Editing a nanobody against a stress-response A/B barrel protein

An arginine stands out at the end of an alanine-rich stretch of helix on the target, a stress-response A/B barrel domain-containing protein from Actinomycetes. That helix, a second helical stretch and a short loop made up the site for a 126-residue nanobody. All structures and outcomes here reflect how a prediction model saw the interface, and none was measured in a laboratory.

Target sequence: MIVNLLRFRFRDDVTEAGRDAVLAAMRRTAGVESAAFGTVGRDLGDPAEGYTHAYCVGVADIAALERYLHDPVHLAGDDVILPSLARLSAVRFTDDADPETGAKMGELVRAKLEKYPDWERQLKAIPA

Starting nanobody: EVQLVESGGGLVQPGGSLRLSCAASGRTDSLRVMAWFRQAPGQEREFVAGIVLSIDITLYADSVRGRFTNSRDNSKNTLYLQMNSLRAEDTAVYYCAAQGLGRRLPDFAPEDFDYWGQGTLVTVSS

Predicted structure:
């Protein structure tokens, strides 16, 4: 299992409908075929850390991760999601015993950045 | 340029139904969001329903949720608003609006929209 846990906060200028659109897009991404589980909701952590929401998705293996990263639902969703975020933190972890899992994941992420330069630009514009 | 033309407004009794249409023409491949707004006399324009075109996600104001349905035809260039269980407070001029790709944020405030139709009047009256 490879898990991606995001914590985020909306930009102050996003309307309620805009936030609803982002959350709906995240629910769709969390429900794609390659996702073993996923959810999005309120961050219950310390508000002083500057996050209001969290997104979590788990994929079974590296092959599922590749399908997840390139899923058209995920890609189209990110075009709505990423411009609306004022802050984003990502933690990734695995219970896979294969010592190469981290390197294989890194290769998939690098390949995604090269293939979709607009996605990279939008992602890198978000403060940590 | 994009042009938006609304139709389907009229007079209807409380509890009745109407279907509004918004035909979009021109550079419609450059659109990001389409929405319906309404304006009652003496009020500000308010969001009614919207769709993020790239992901086909539909959003509704709380006041119309469950009564109104936003949809598109097969051409994807016409937006419909099915209005059911109409009430006197739904009386307004209904506007179709669209946001272009040049916007940084796909959002639903009136100032987020670049293109507006001329409006169609819906009157709910006994």

Residues are numbered sequentially along each chain, not by an antibody scheme. At the start, the binder's CDR2 lay across the target's helices, with I55 hydrogen-bonded through backbone to the arginine, target R28. CDR3 reached from target V80, P83 and S84 to the region around target T15, and framework residue F47 rested on target A17. Each round edited the baseline, meaning the best design so far, and was compared with it.

Round 1. G100P and P106V, both in CDR3, made predicted binding much stronger. Binder position 100 had no steady contact with the target before or after, and V106 lay against target V80 as the proline had. The contacts therefore did not explain the gain. Proline restricts a backbone that glycine leaves flexible, so the loop's shape may have been involved, but neither edit was tested alone. Both entered the baseline.

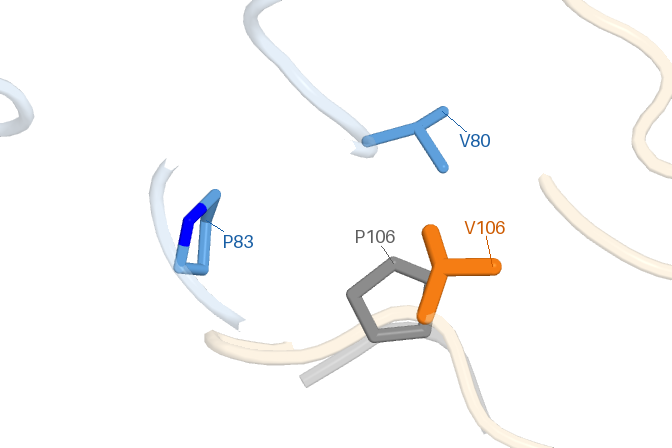
P106V beside target V80 and P83, with the old side chain gray, the new one orange and the target's residues blue. Only one of the repeated predictions is pictured each time, with dashes for its possible hydrogen bonds; the text follows the consensus of the predictions, so the two can differ.

Round 2. With R104P, D107N and E111S in CDR3, predicted affinity increased. Binder R104 had been close to the like charge of target R11; proline removed that pairing and only grazed target P83. Binder N107 kept the aspartate's contact with target V14 and hydrogen bonding to T15, but bonded to the backbone of D13 in place of G18. Unlike aspartate, asparagine can donate hydrogen bonds, which may suit this loop. Binder position 111 had no steady target contact either way. All three edits were carried forward, their contributions unresolved.

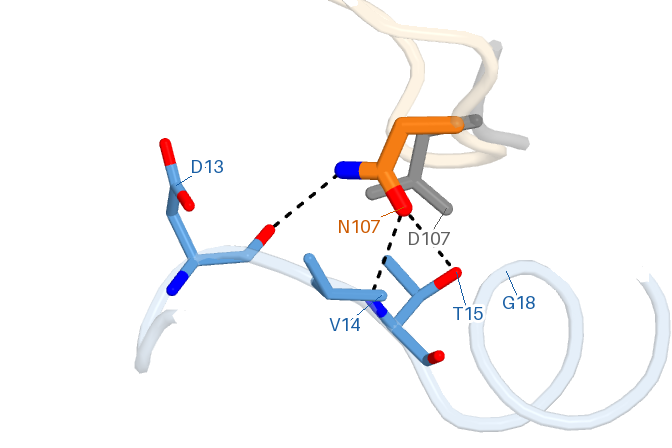
D107N with target D13, V14, T15 and G18.

Round 3. The CDR3 pair L105T and N107T was computed to be highly unfavorable. Binder L105 had rested against target P83 and S84, while N107 had bonded to the D13–T15 loop. The edited nanobody could not be placed with confidence, so its contacts were unknown. Threonine offers less nonpolar surface than leucine and less polar reach than asparagine, and either loss could have mattered. The baseline was retained.

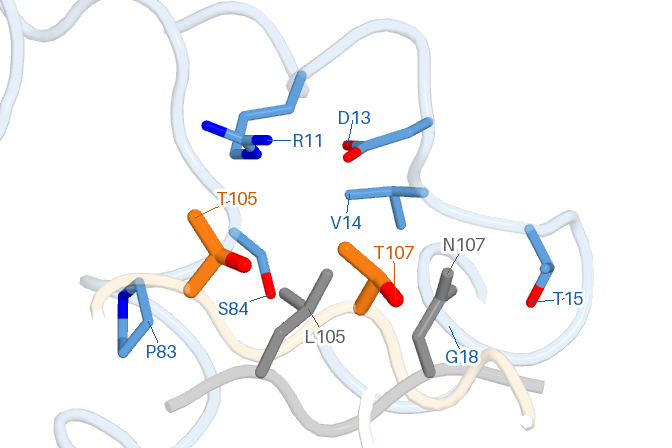
N107T and L105T with target R11, D13, V14, T15, G18, P83 and S84.

Round 4. L59Y in CDR2 weakened predicted binding sharply. The leucine had lain against target D20 and A21, and with tyrosine no reliable binding arrangement emerged. This single edit suggested that a large, rigid ring fits poorly against that part of the helix. It was discarded.

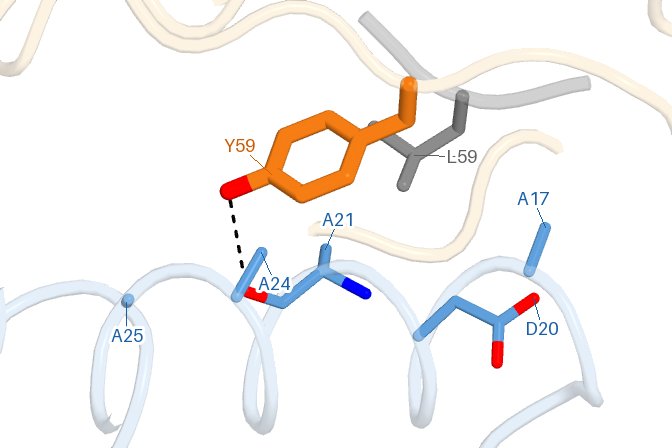
L59Y with target A17, D20, A21, A24 and A25.

Round 5. D56I in CDR2, with N107D and A109V in CDR3, was predicted to be very harmful. Binder D56 and A109 had made only glancing contact with target R28 and T15, respectively, and the variant had no dependable placement. Aspartate at binder position 107 had been compatible with a modelled interface in earlier designs, so its return was not an obvious sole cause. None of the edits was kept.

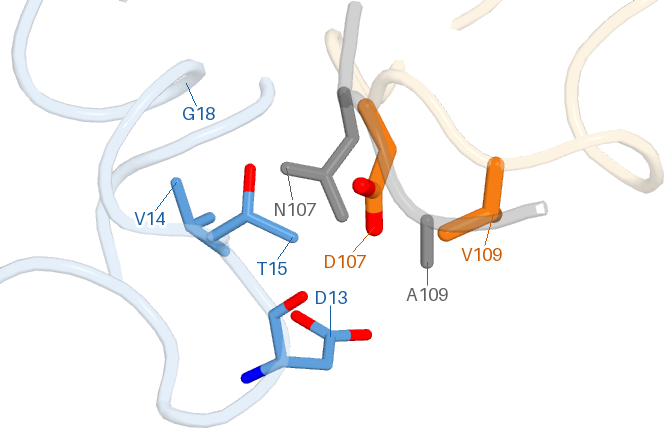
N107D and A109V with target D13, V14, T15 and G18.

Round 6. Predicted affinity fell steeply with F108W in CDR3. The phenylalanine had covered target A17 and G18, whose minimal side chains let a ring approach the helix closely. With tryptophan, the complex could no longer be modelled confidently, perhaps because the double ring did not fit the same space. F108 stayed.

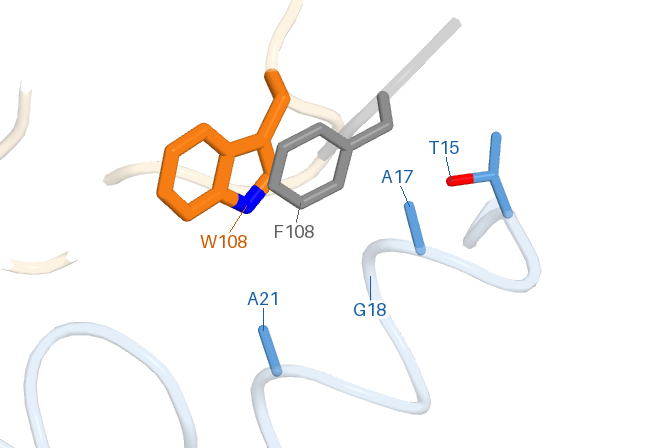
F108W with target T15, A17, G18 and A21.

Round 7. L59F and A109V together were computed to be strongly unfavorable. The binder's position on the target became uncertain, leaving nothing to compare with the contacts of L59 on target D20 and A21, or of A109 on T15. The result agreed with a poor fit for rings at binder position 59, but A109V had also been present in round 5 and could have contributed. The baseline did not change.

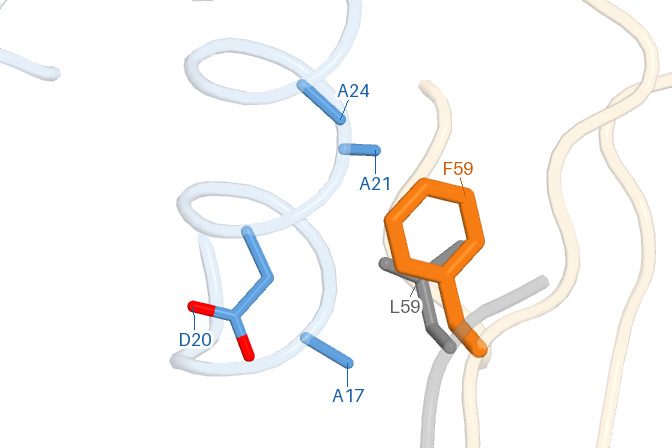
L59F with target A17, D20, A21 and A24.

Round 8. For R32F in CDR1, S54I in CDR2 and V106A in CDR3, predicted binding was far weaker. In the baseline, binder R32 formed a salt bridge with target D79, while S54 brushed target V80 and V106 sat against it. No trustworthy complex was obtained for the variant. Removing the charge and trimming the valine were both plausible costs, though the three edits could not be separated. All were dropped.

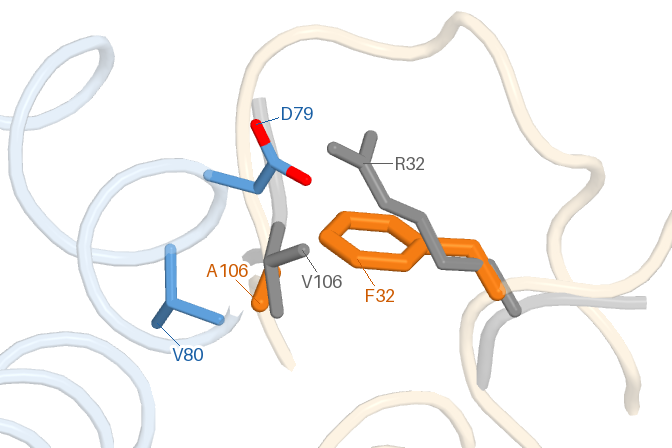
V106A and R32F with target D79 and V80.

Round 9. F108L was predicted to be severely harmful. The phenylalanine's contact with target A17 and G18 gave way to an uncertain placement. Since both a larger and a smaller hydrophobic residue had now fared badly, the site appeared to favor the particular size and flat shape of phenylalanine, which was retained.

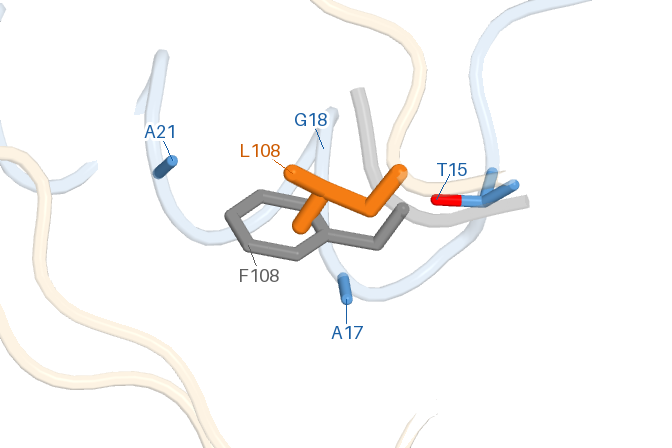
F108L with target T15, A17, G18 and A21.

Round 10. Combining R32F with I57A in CDR2 greatly decreased predicted affinity. Binder F32 lay against target D79 and V80 but could not form the salt bridge. Binder I57 had spanned target A24, A25 and R28, whereas alanine only just reached A24. Binder I55 gained target A25 and R28 while losing V80, and binder N107 added a backbone hydrogen bond to target T15. These shifts apparently did not make up for the lost charge pair and nonpolar surface, and the pair was rejected.

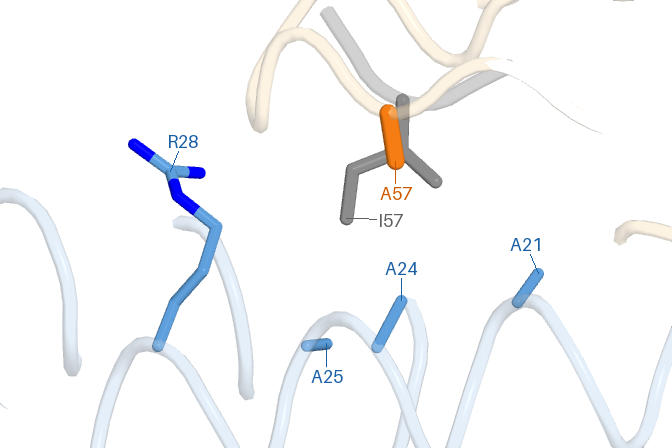
I57A with target A21, A24, A25 and R28.

Round 11. P104L, N107S and F108Y in CDR3 left predicted binding much weaker. They altered the binder's light contact with target P83, its hydrogen bonds to D13 and T15, and its cover of A17 and G18; where the variant would sit was unclear. Serine may have been too short, or tyrosine's hydroxyl poorly accommodated, but no edit was isolated. The baseline stood.

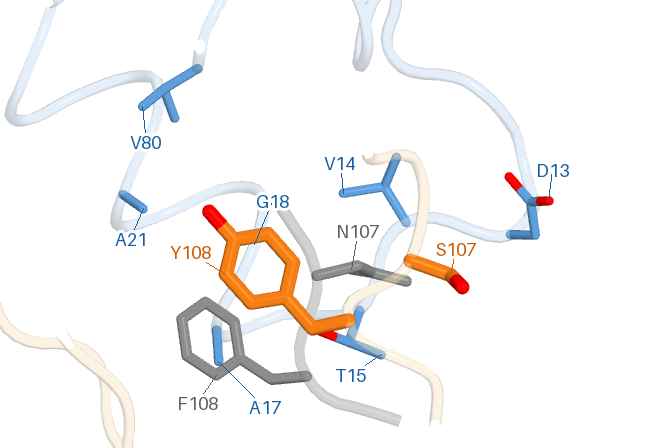
F108Y and N107S with target D13, V14, T15, A17, G18, A21 and V80.

Round 12. R32S with A109L was computed to be very unfavorable. Binder S32 had no steady target contact in place of the bridge to target D79. Binder L109 made fuller contact with target T15 than alanine had, and N107 also gained contact there, including a backbone hydrogen bond. However, binder F108 lost target G18, and binder I55 exchanged target V80 for A25. The missing bridge, a displaced CDR3 or both may have been responsible. Neither edit was adopted.

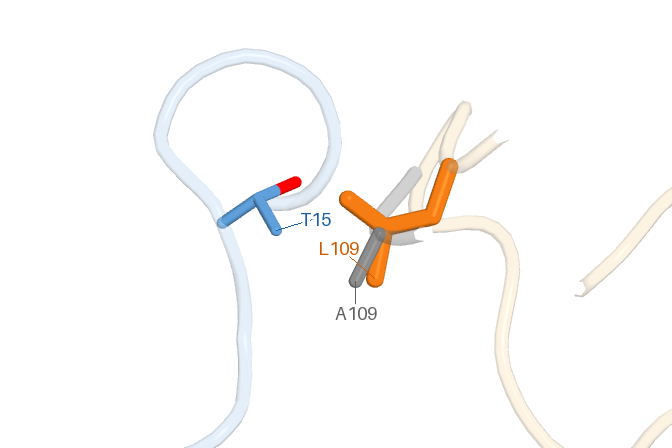
A109L with target T15.

Round 13. A large decrease in predicted affinity followed S54K and L59H in CDR2. Binder K54 met target A76, where serine had skimmed V80, and H59 contacted target A17 and D20 instead of D20 and A21. Binder F47 lost target A17 and binder I55 lost target V80. Binder N107 engaged target T15 more fully, and binder D62 moved away from the like charge of target E16, but these apparent benefits seemed insufficient to offset the disturbed nonpolar contacts. The edits were set aside.

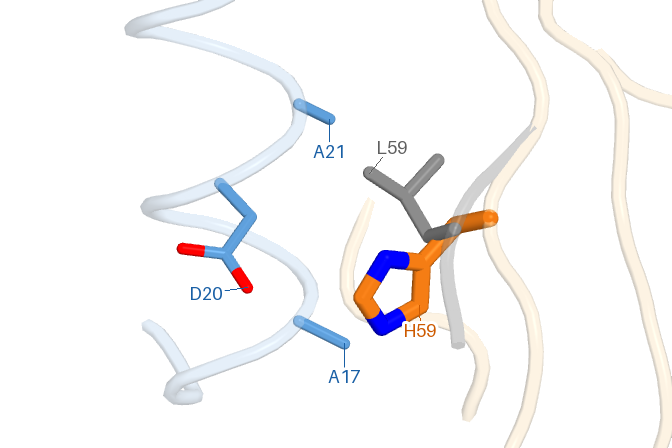
L59H with target A17, D20 and A21.

Round 14. I55L in CDR2 was predicted to be helpful. The backbone hydrogen bond to target R28 persisted, while the side chain's partners changed from target A76 and V80 to A25, V73 and A76. Binder I57 lost its contact with target R28. Leucine branches farther from the backbone than isoleucine, which may have let it settle better between the two helices. The edit joined the baseline.

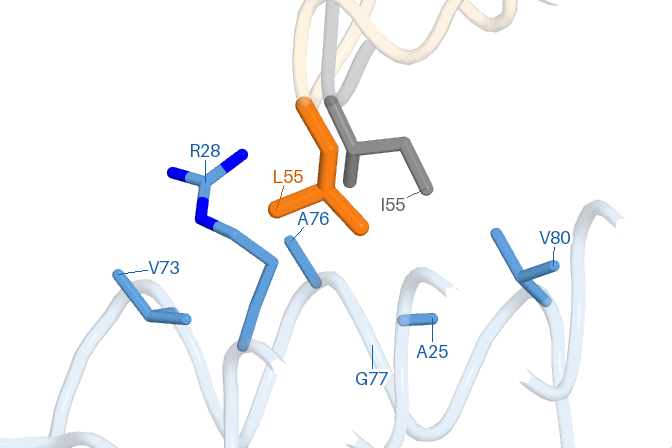
I55L with target A25, R28, V73, A76, G77 and V80.

Round 15. A109G in CDR3 was predicted to be harmless, with no clear gain. Glycine touched target T15 as lightly as alanine had, suggesting that the methyl group contributed little. The baseline kept A109.

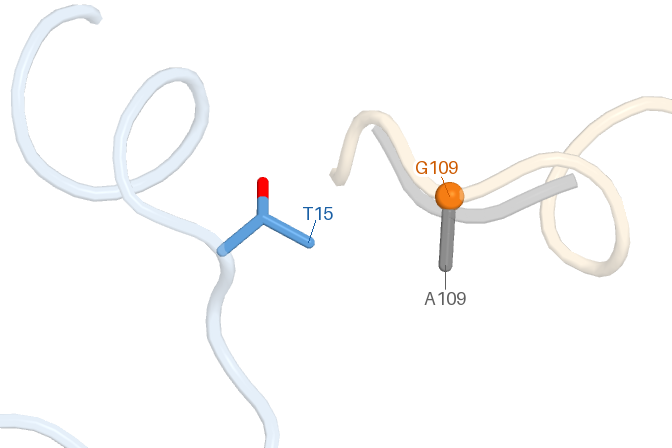
A109G with target T15.

Round 16. G102S and F113M in CDR3 were computed to be favorable. Neither position had steady target contact before or after, and the only contact change was that binder L105 lost target P83. This did not account for the gain, which may have arisen within the loop itself. Both edits were carried forward.

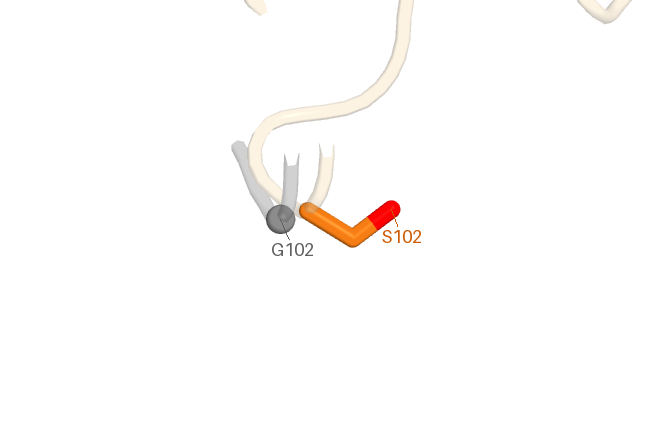
G102S, with no target residue close enough to be drawn.

Round 17. Predicted binding was weaker with L59M and L105F. Binder M59 kept target A21 but lost D20. Binder L105, by now against target V14 and S84, became a phenylalanine touching R11, V14 and P83. The ring's wider reach thus brought no net benefit in this pairing, although either edit could have caused the decline. Both leucines were retained.

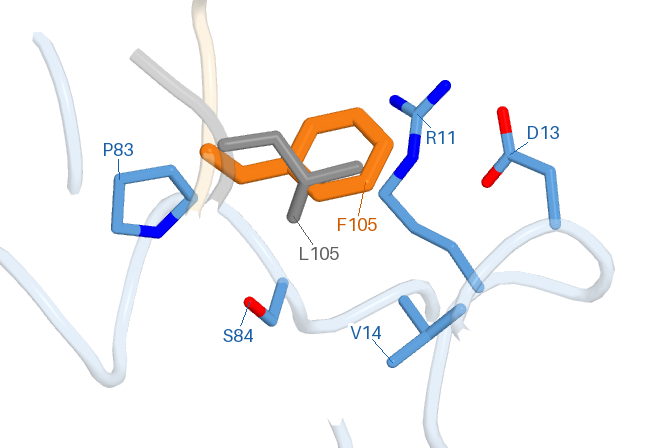
L105F with target R11, D13, V14, P83 and S84.

Round 18. D29S in CDR1, with P104K and L105M in CDR3, left predicted affinity about the same. Binder position 29 remained without steady target contact. Binder P104 had grazed target D79 and P83, and lysine grazed only P83. Binder M105 preserved the contacts with target V14 and S84 and added P83, consistent with a flexible nonpolar chain standing in for leucine. The baseline was unchanged.

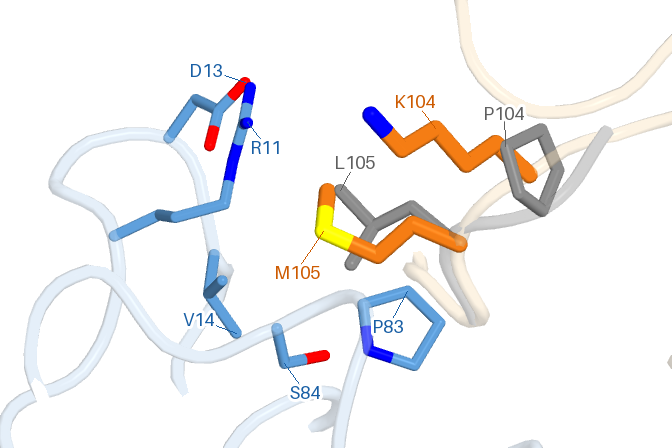
L105M and P104K with target R11, D13, V14, P83 and S84.

The best design overall came from round 16 and carried I55L, G100P, G102S, P104 in place of R104, P106V, D107N, E111S and F113M. Its interface was modelled with confidence, and its predicted binding was much stronger than that of the starting nanobody.

Final nanobody: EVQLVESGGGLVQPGGSLRLSCAASGRTDSLRVMAWFRQAPGQEREFVAGIVLSLDITLYADSVRGRFTNSRDNSKNTLYLQMNSLRAEDTAVYYCAAQPLSRPLVNFAPSDMDYWGQGTLVTVSS

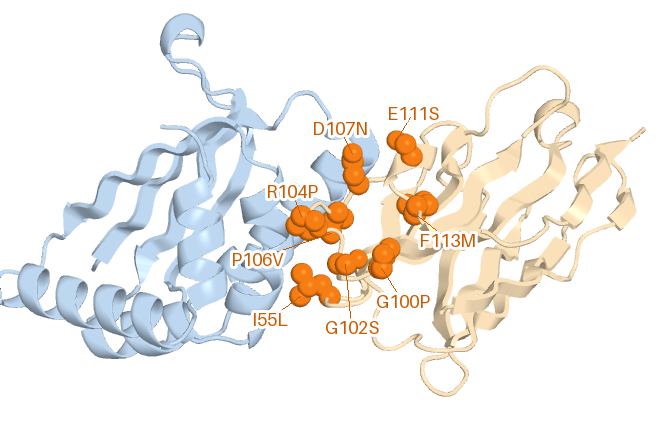
The whole final complex, with the target pale blue, the binder pale orange and side chains that differ from the start as orange spheres.

For this target, the predictions favored closely fitted nonpolar side chains over the small residues of the helices. The clearest preferences were binder F108 over target A17 and G18, binder L59 on target D20 and A21, and binder L55 between target A25 and A76, with its backbone bond to R28. Binder I57 on target A24 and A25, V106 on target V80, F47 on target A17, and leucine or possibly methionine at 105 near target V14 and S84 completed that surface.

Two polar features were also favored, on evidence from combined edits only: binder N107 bonding to the target's D13–T15 loop, and binder R32 pairing with target D79. CDR3 positions without target contact changed in every improving round that edited that loop, so they merit attention too. The predictions argued against replacing F108 with either tryptophan or leucine, and against tyrosine at binder position 59. Less directly, they disfavored other rings at 59, removal of the charge at 32, shorter side chains at 57, 105, 106 and 107, and added bulk at 54 or 109.